Student: The nanobody covers a mostly helical patch and an adjoining loop on the REDY-like protein HapK from Actinomycetes.

The target is: MAVSAINMFRLRPGVDAADFESFSAELDRPTCLQFDVVLDFNVYLVDDGDPAHPHVIEVMTVASWPEWEKVRDNASELRPVVSRFDELVEPGSVTTYLTRHSLLPQEI

The starting binder is: QVQLVESGGGLVQPGGRLRLSCAASGFGFHFSLQQWYRQSPGTERELVAAINLYDDKKDYGDSVKGRFTISRDNAKTTVYLEMNSLKPEDTATYYCSALGWGIDYWGRGTQVTVSS

The two are predicted to dock like this:
């Protein structure tokens, strides 16, 4: 069953949104989207100015969460991705919600 | 399900040496970083050493630089801390930690006591 993982997190002090955007566009999204299990991957920057809020929200949709977990934990292509992610992201700040897309009509 | 287990602590005389081990067990998981921290009663945890698991870059706290060496085995499942020229001020609980995808994992700690 398809799952949309919503990740919310903060960037480390001194890391700005442009640093994360470059990582996302050049490494994270291209690498993750190569796997068949990854159906979609979108990144949103939080710009509401509240210092207590997350800085980044990611939504990655996968065809199967267990199959994604196998890729996440074992694929060697992800080693440089996790290394760069952890250079940019504040440790302990990641919150993840596993959701399913509502299939009910969204108009009328 | 990831667990970190420290070993190799104990009592040693000043100028002595110890080797701490941190074994990761559980499932395959990508860590970006493994670290050693230490804490004496009444103080904050202090970074001792770190190794980046992607490129093997190492970093050390100023108080241990030149005396301590961080390393890992070929399987990347055990990280070591070689402690030389030990001083009474190195007495602390030493904790292994690991970082992966923004999540911190911590061991229970191992005691090192340097007593003259």

Tutor: Every structure and outcome here is computed rather than measured. Numbering runs sequentially along each chain, not by an antibody scheme.

Student: What do binder edits N52→T and W101→F do? N52 has no steady contact, while W101 in CDR3 lies against target R72, L78, V81, V82 and F85.

Tutor: Predicted affinity falls sharply, and no reliable pose emerges. Phenylalanine may cover that largely hydrophobic patch too poorly, though neither edit is isolated. The starting design remains the current lead.

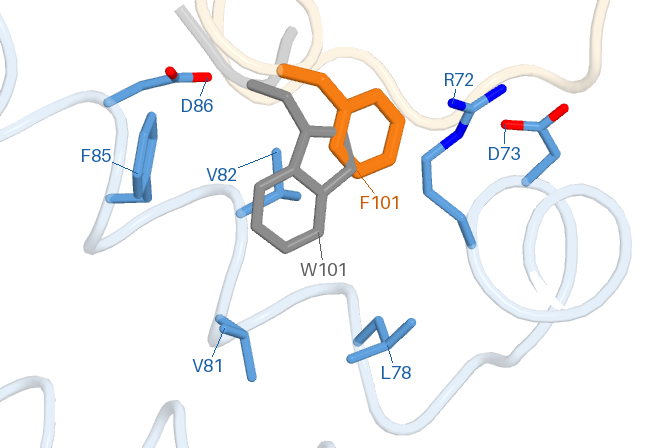
W101→F overlaid on the earlier pose near target V81, V82 and F85, with the old side chain gray, the new orange and target residues blue. Only one of the repeated predictions is pictured each time, with dashes for its possible hydrogen bonds; a bond that most other predictions lack is treated as absent in the text.

Student: And F29→W, S32→N and Y54→H? F29 grazes target D73, S32 hydrogen-bonds to D86, and Y54 rests on R79, P80 and S83.

Tutor: This variant is a poorer predicted binder. N32 bonds to target S83 instead of D86, and H54 loses P80. Either change could matter.

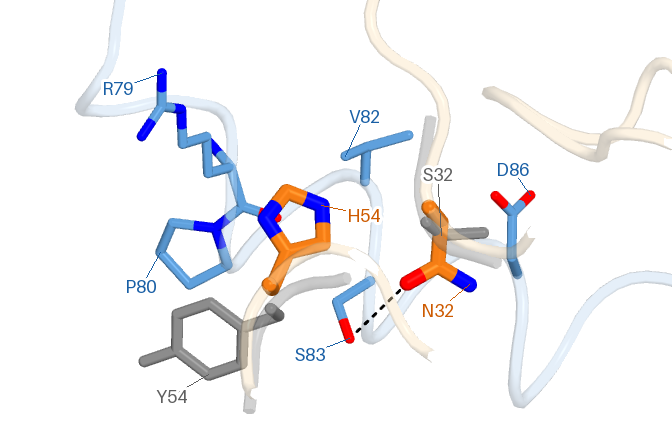
Y54→H and S32→N near target P80, S83 and D86.

Student: What about S32→A, G102→Y and D104→H? S32 bonds to target D86, G102's backbone bonds to D86 and G92, and D104 brushes P91 and G92.

Tutor: Predicted binding is much weaker, with no dependable pose. Alanine lacks serine's hydroxyl, and tyrosine may crowd a close backbone approach.

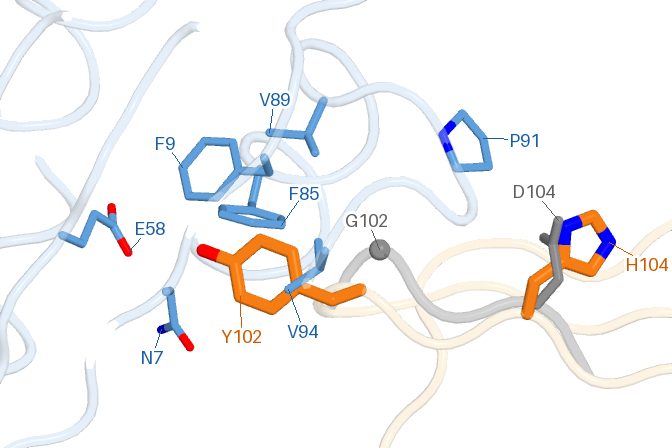
G102→Y and D104→H overlaid on the earlier pose near target F85, V89 and P91.

Student: Take Y54→G with G100→N. Y54 in CDR2 covers target R79, P80 and S83, while G100 skims V82 and D86.

Tutor: Predicted affinity decreases. G54 makes no steady contact and N100 adds none, so lost packing is a plausible cause.

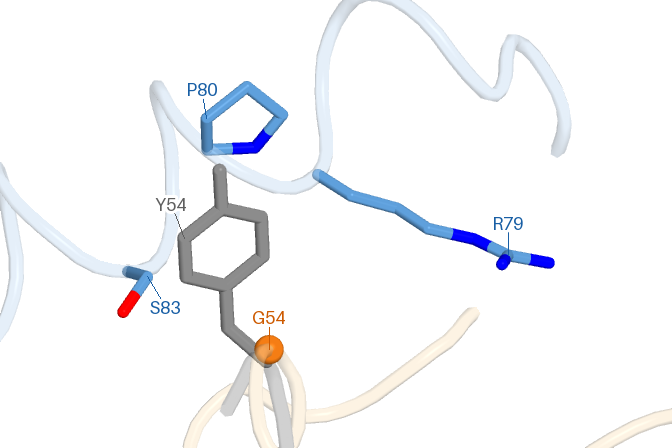
Y54→G near target R79, P80 and S83.

Student: Suppose Y54→L, at that same patch, comes with H30→Q. H30 in CDR1 touches target D73, N74, R79 and V82 and bonds to A75's backbone.

Tutor: Predicted affinity rises, making this the current lead. Q30 bonds to the backbones of target R72 and A75, and L54 keeps tyrosine's three partners. The extra bond may help, and position 54 apparently needs no ring.

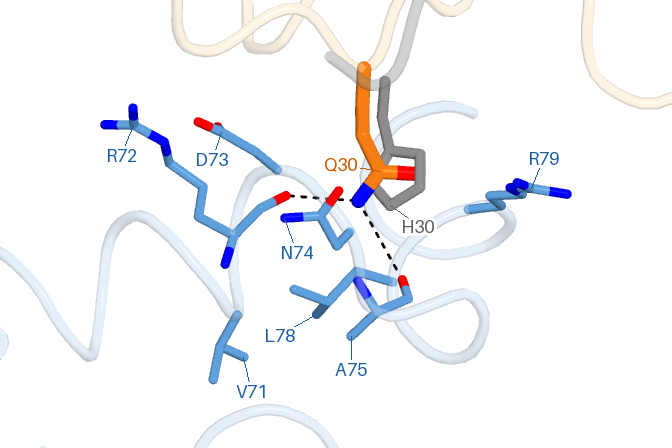
H30→Q near target R72, D73 and A75.

Student: What of G28→E and W101→A? G28's backbone bonds to target D73, and W101 now contacts V81, V82 and F85.

Tutor: This is expected to be a far weaker binder. A101 keeps the backbone bond to target D86 but loses the packing, and E28 puts a negative charge beside acidic D73. Both probably hurt.

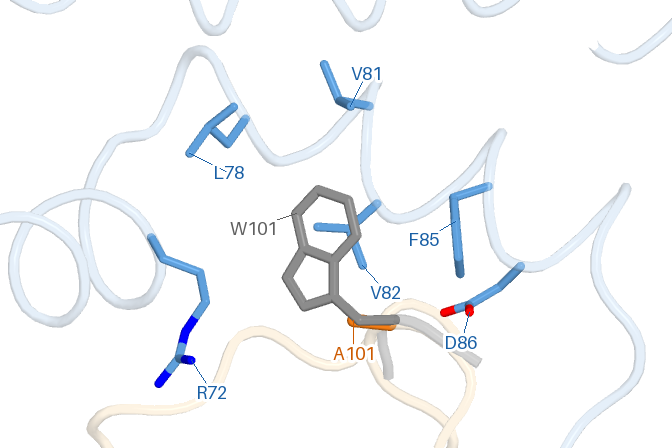
W101→A near target V81, V82 and F85.

Student: And L33→A alone? L33 has no steady target contact.

Tutor: Predicted affinity drops steeply, and the pose is uncertain. Contacts don't explain this; perhaps leucine supports CDR1's shape here.

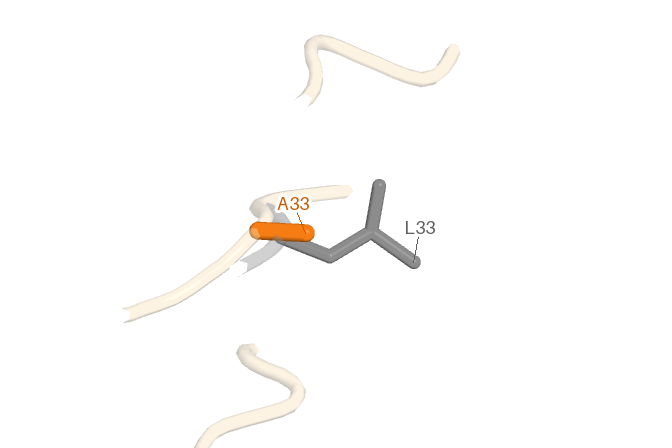
L33→A overlaid on the earlier pose, with no target residue close enough to draw.

Student: How about F29→M, Q30→P and G100→Y? F29 grazes target D73, Q30 bonds to R72 and A75, and G100 skims V82 and D86.

Tutor: Predicted binding is stronger, and this becomes the current lead. Y100 hydrogen-bonds to target D73 and R72's backbone and leans on V82. M29 meets target R72 and D73, while P30 meets R79. Together these gains seem to outweigh glutamine's lost bonds.

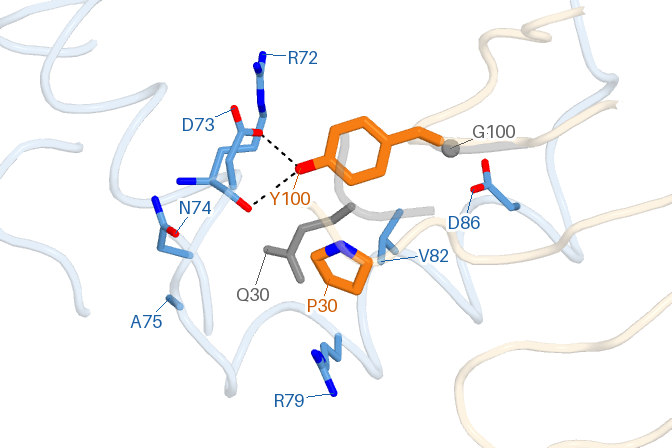
Q30→P and G100→Y near target R72, D73, R79 and V82.

Student: Consider P30→L, S32→A and L99→F. P30 touches target R79, S32 touches V82 and bonds to D86, and L99 lies against D86 and P91.

Tutor: That is a much poorer predicted binder, without a trustworthy pose. Losing serine's hydrogen bond is one suspect, but the two bulkier residues could also interfere.

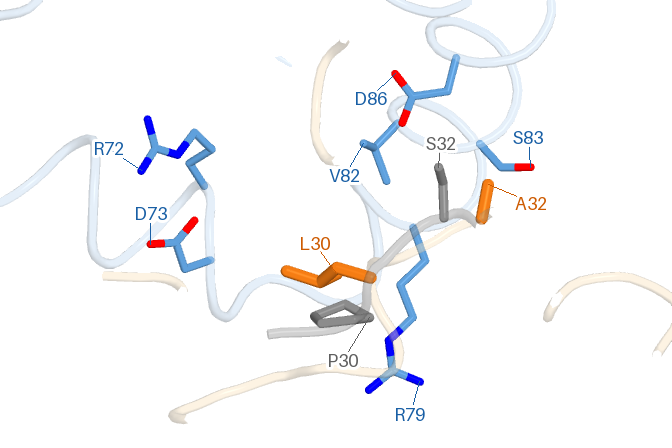
P30→L and S32→A near target R79, V82 and D86.

Student: What does S32→G do alone, at that contact with target V82 and D86?

Tutor: Predicted affinity decreases greatly. G32 holds no steady contact, and binder L54 loses target P80 and S83. Serine likely anchors this part of the interface, though glycine's flexibility may add to the loss.

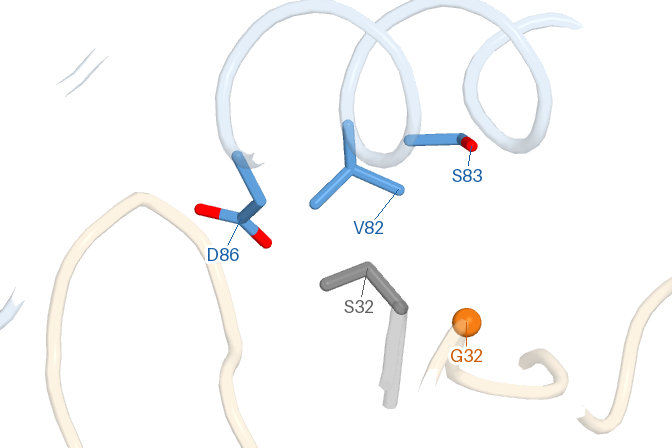
S32→G near target V82, S83 and D86.

Student: And L33→A on the current lead, where L33 still lacks a steady contact?

Tutor: Predicted affinity increases, so the edit is carried forward. A33 has no steady contact either, leaving the gain unexplained. Since the same edit is strongly unfavorable before M29, P30 and Y100 arrive, its effect seems to depend on the surrounding loops.

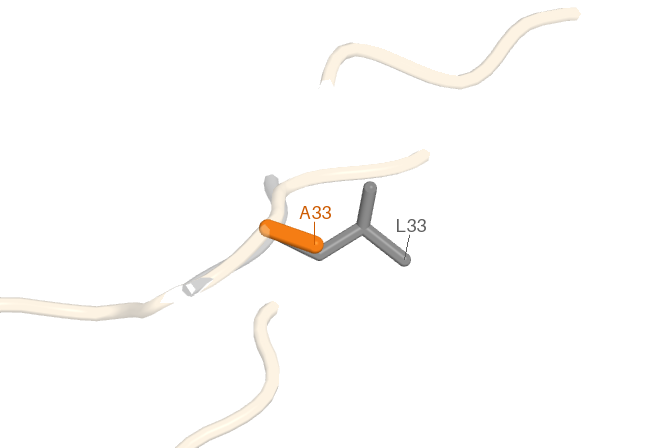
L33→A, with no target residue close enough to draw.

Student: What follows from G28→D, W101→Y and G102→S? G28 brushes target D73, W101 contacts R72, V81, V82 and F85, and G102 bonds to D86 and G92.

Tutor: Predicted binding is far weaker, and the pose shifts. Y101 meets target W68, R72 and V82, S102 lacks both backbone bonds, and binder S32 loses its bond to D86. The altered CDR3 probably seats differently.

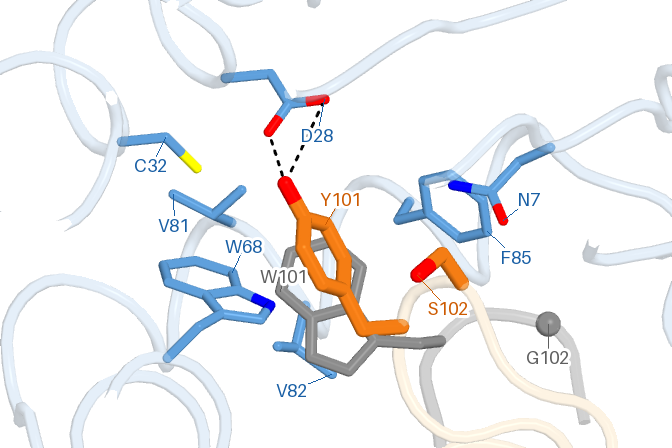
W101→Y and G102→S near target W68, V82 and F85.

Student: Does F31→I matter? F31 makes no lasting contact with the target.

Tutor: Predicted affinity falls a long way, and the binder cannot be placed reliably. Contacts offer no explanation, though the ring may brace CDR1 internally.

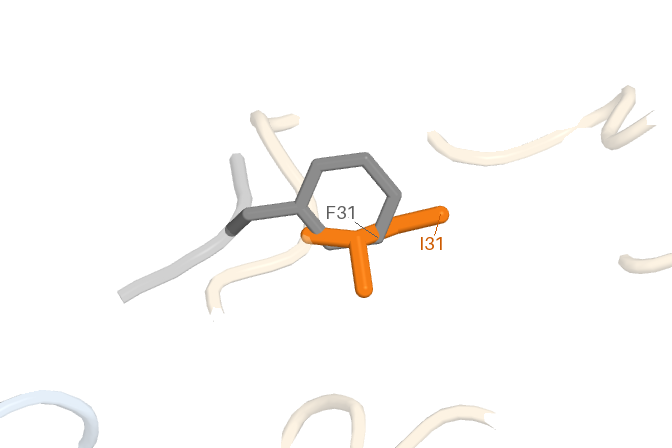
F31→I, with no target residue close enough to draw.

Student: And G28→S with Y100→F? G28 grazes target D73, while Y100 bonds to R72 and D73 and rests on V82.

Tutor: The variant is expected to be a much weaker binder. The pose shifts, and F100 only brushes target R72 and D73. Phenylalanine lacks the hydroxyl for those bonds, a likely cause, although S28 may contribute.

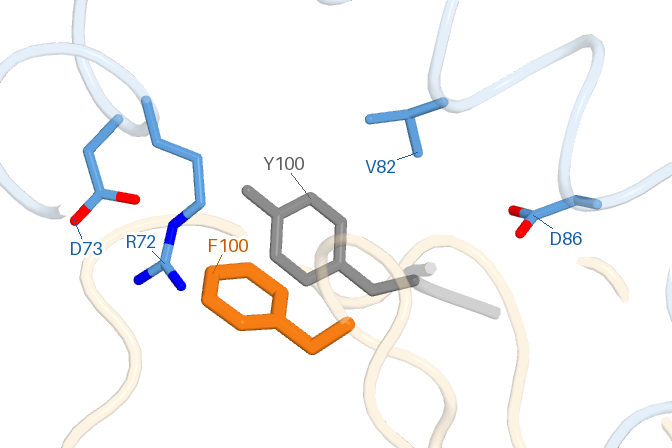
Y100→F near target R72, D73 and V82.

Student: Then what about Y100→S alone, facing those same partners?

Tutor: Predicted binding is weaker. S100 merely skims target V82 and D86. A hydroxyl seems insufficient without the ring that carries it out to R72 and D73.

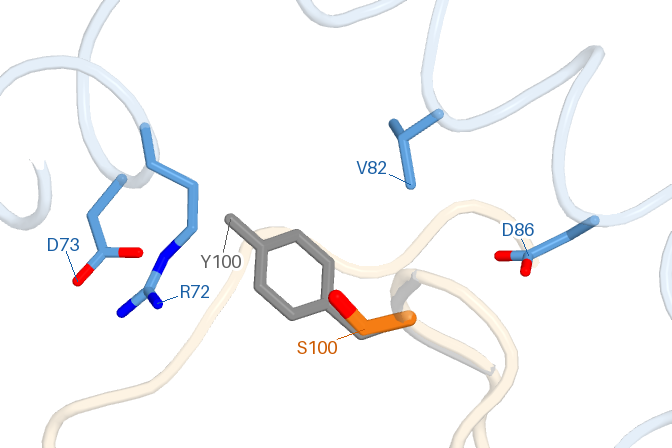
Y100→S near target R72, D73, V82 and D86.

Student: How do G28→R and P30→K fare? G28 brushes target D73, and P30 sits against D73 and R79.

Tutor: Predicted affinity decreases sharply, with no credible pose. Target D73 is acidic, but nearby R72 and R79 may repel the added positive charges. Losing proline could also loosen the loop.

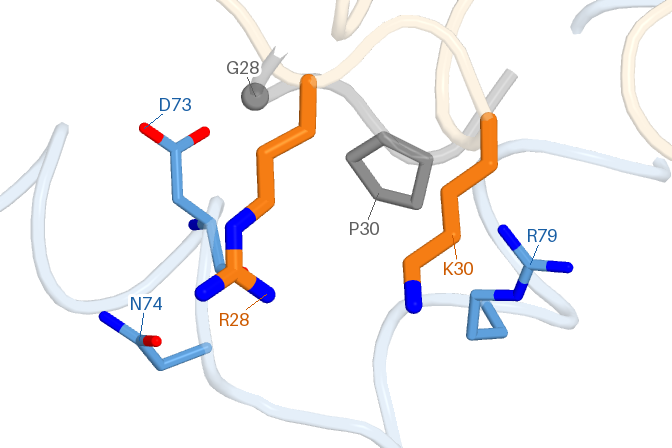
P30→K and G28→R near target D73, N74 and R79.

Student: What about L54→Y and G102→K? L54 covers target R79, P80 and S83, and G102's backbone bonds to D86 and G92.

Tutor: It is a far poorer predicted binder. In a shifted pose, K102 forms salt bridges with target D28 and E58, but glycine's two bonds vanish and Y54 only grazes S83. The new charge pairs apparently cannot repay the disrupted fit.

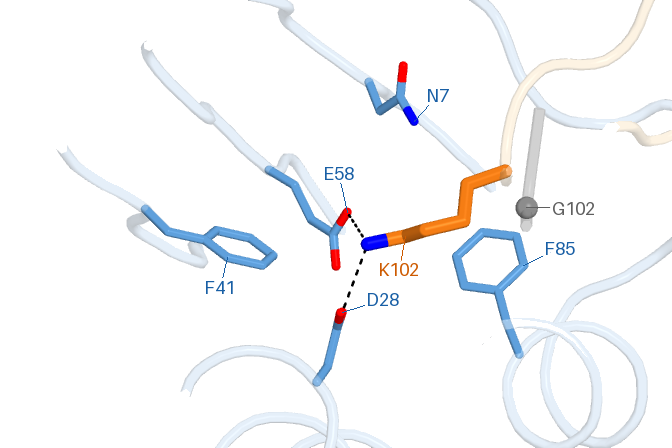
G102→K near target N7, D28 and E58, with the old binder overlaid on the new pose.

Student: And L54→K with Y100→H? L54 rests on target R79, P80 and S83, while Y100 bonds to R72 and D73.

Tutor: Predicted affinity falls steeply. K54 leaves leucine's patch for a salt bridge with target E87, and H100 keeps the bond to D73 but not R72. Lost packing and shorter reach may both count.

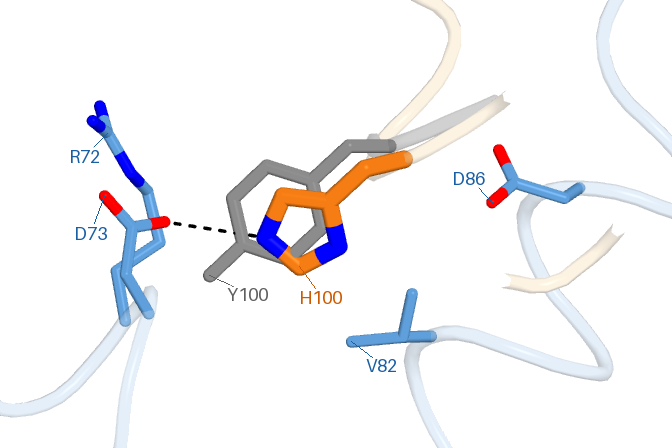
Y100→H near target R72, D73 and V82.

Student: What of Y100→R and G102→S? Y100 bonds to target R72 and D73, and G102 to D86 and G92.

Tutor: Predicted binding is much weaker. S102 keeps both backbone bonds and adds contacts with target F85 and V89, whereas R100 hardly engages D73, V82 and D86. That points toward the loss of tyrosine without isolating it.

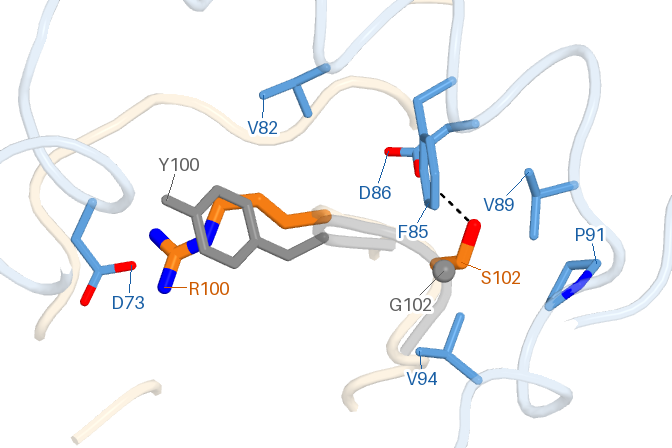
G102→S and Y100→R near target D73, F85, D86 and V89.

Student: Which design comes out best overall?

Tutor: The current lead, carrying F29→M, H30→P, L33→A, Y54→L and G100→Y. It has a confidently modelled interface and is expected to be a far stronger binder than the start.

Its sequence is: QVQLVESGGGLVQPGGRLRLSCAASGFGMPFSAQQWYRQSPGTERELVAAINLLDDKKDYGDSVKGRFTISRDNAKTTVYLEMNSLKPEDTATYYCSALYWGIDYWGRGTQVTVSS

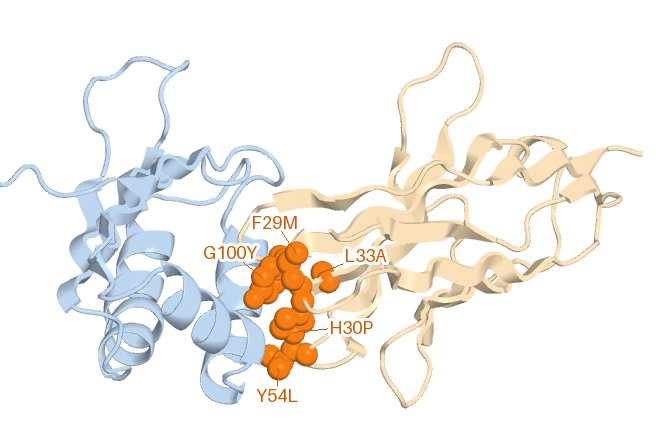
The whole final complex, with the target pale blue, the binder pale orange and side chains that differ from the start as orange spheres.

Student: So what does this target want from a binder?

Tutor: The predictions favor a CDR3 that combines aromatic packing with well-placed hydrogen bonds. W101 spreads a large ring over target R72, V81, V82 and F85, and Y100 delivers a hydroxyl to R72's backbone and D73. L99 rests on target D86 and P91, while compact G102 offers its backbone to D86 and G92.

Outside CDR3, they favor small, polar S32 bonding to target D86, and a hydrophobic side chain such as L54 against R79, P80 and S83. P30 lies on target D73 and R79, and N52 bonds to S83. Many of these preferences are inferred from combined edits, with S32 and Y100 supported most directly.

They disfavor variants that shrink W101, put bulk at binder position 102, add charge at 28 or 30, or trade existing contacts for salt bridges. Even binder residues without steady contacts matter: phenylalanine is preferred to isoleucine at 31, and alanine at 33 helps only in the later background.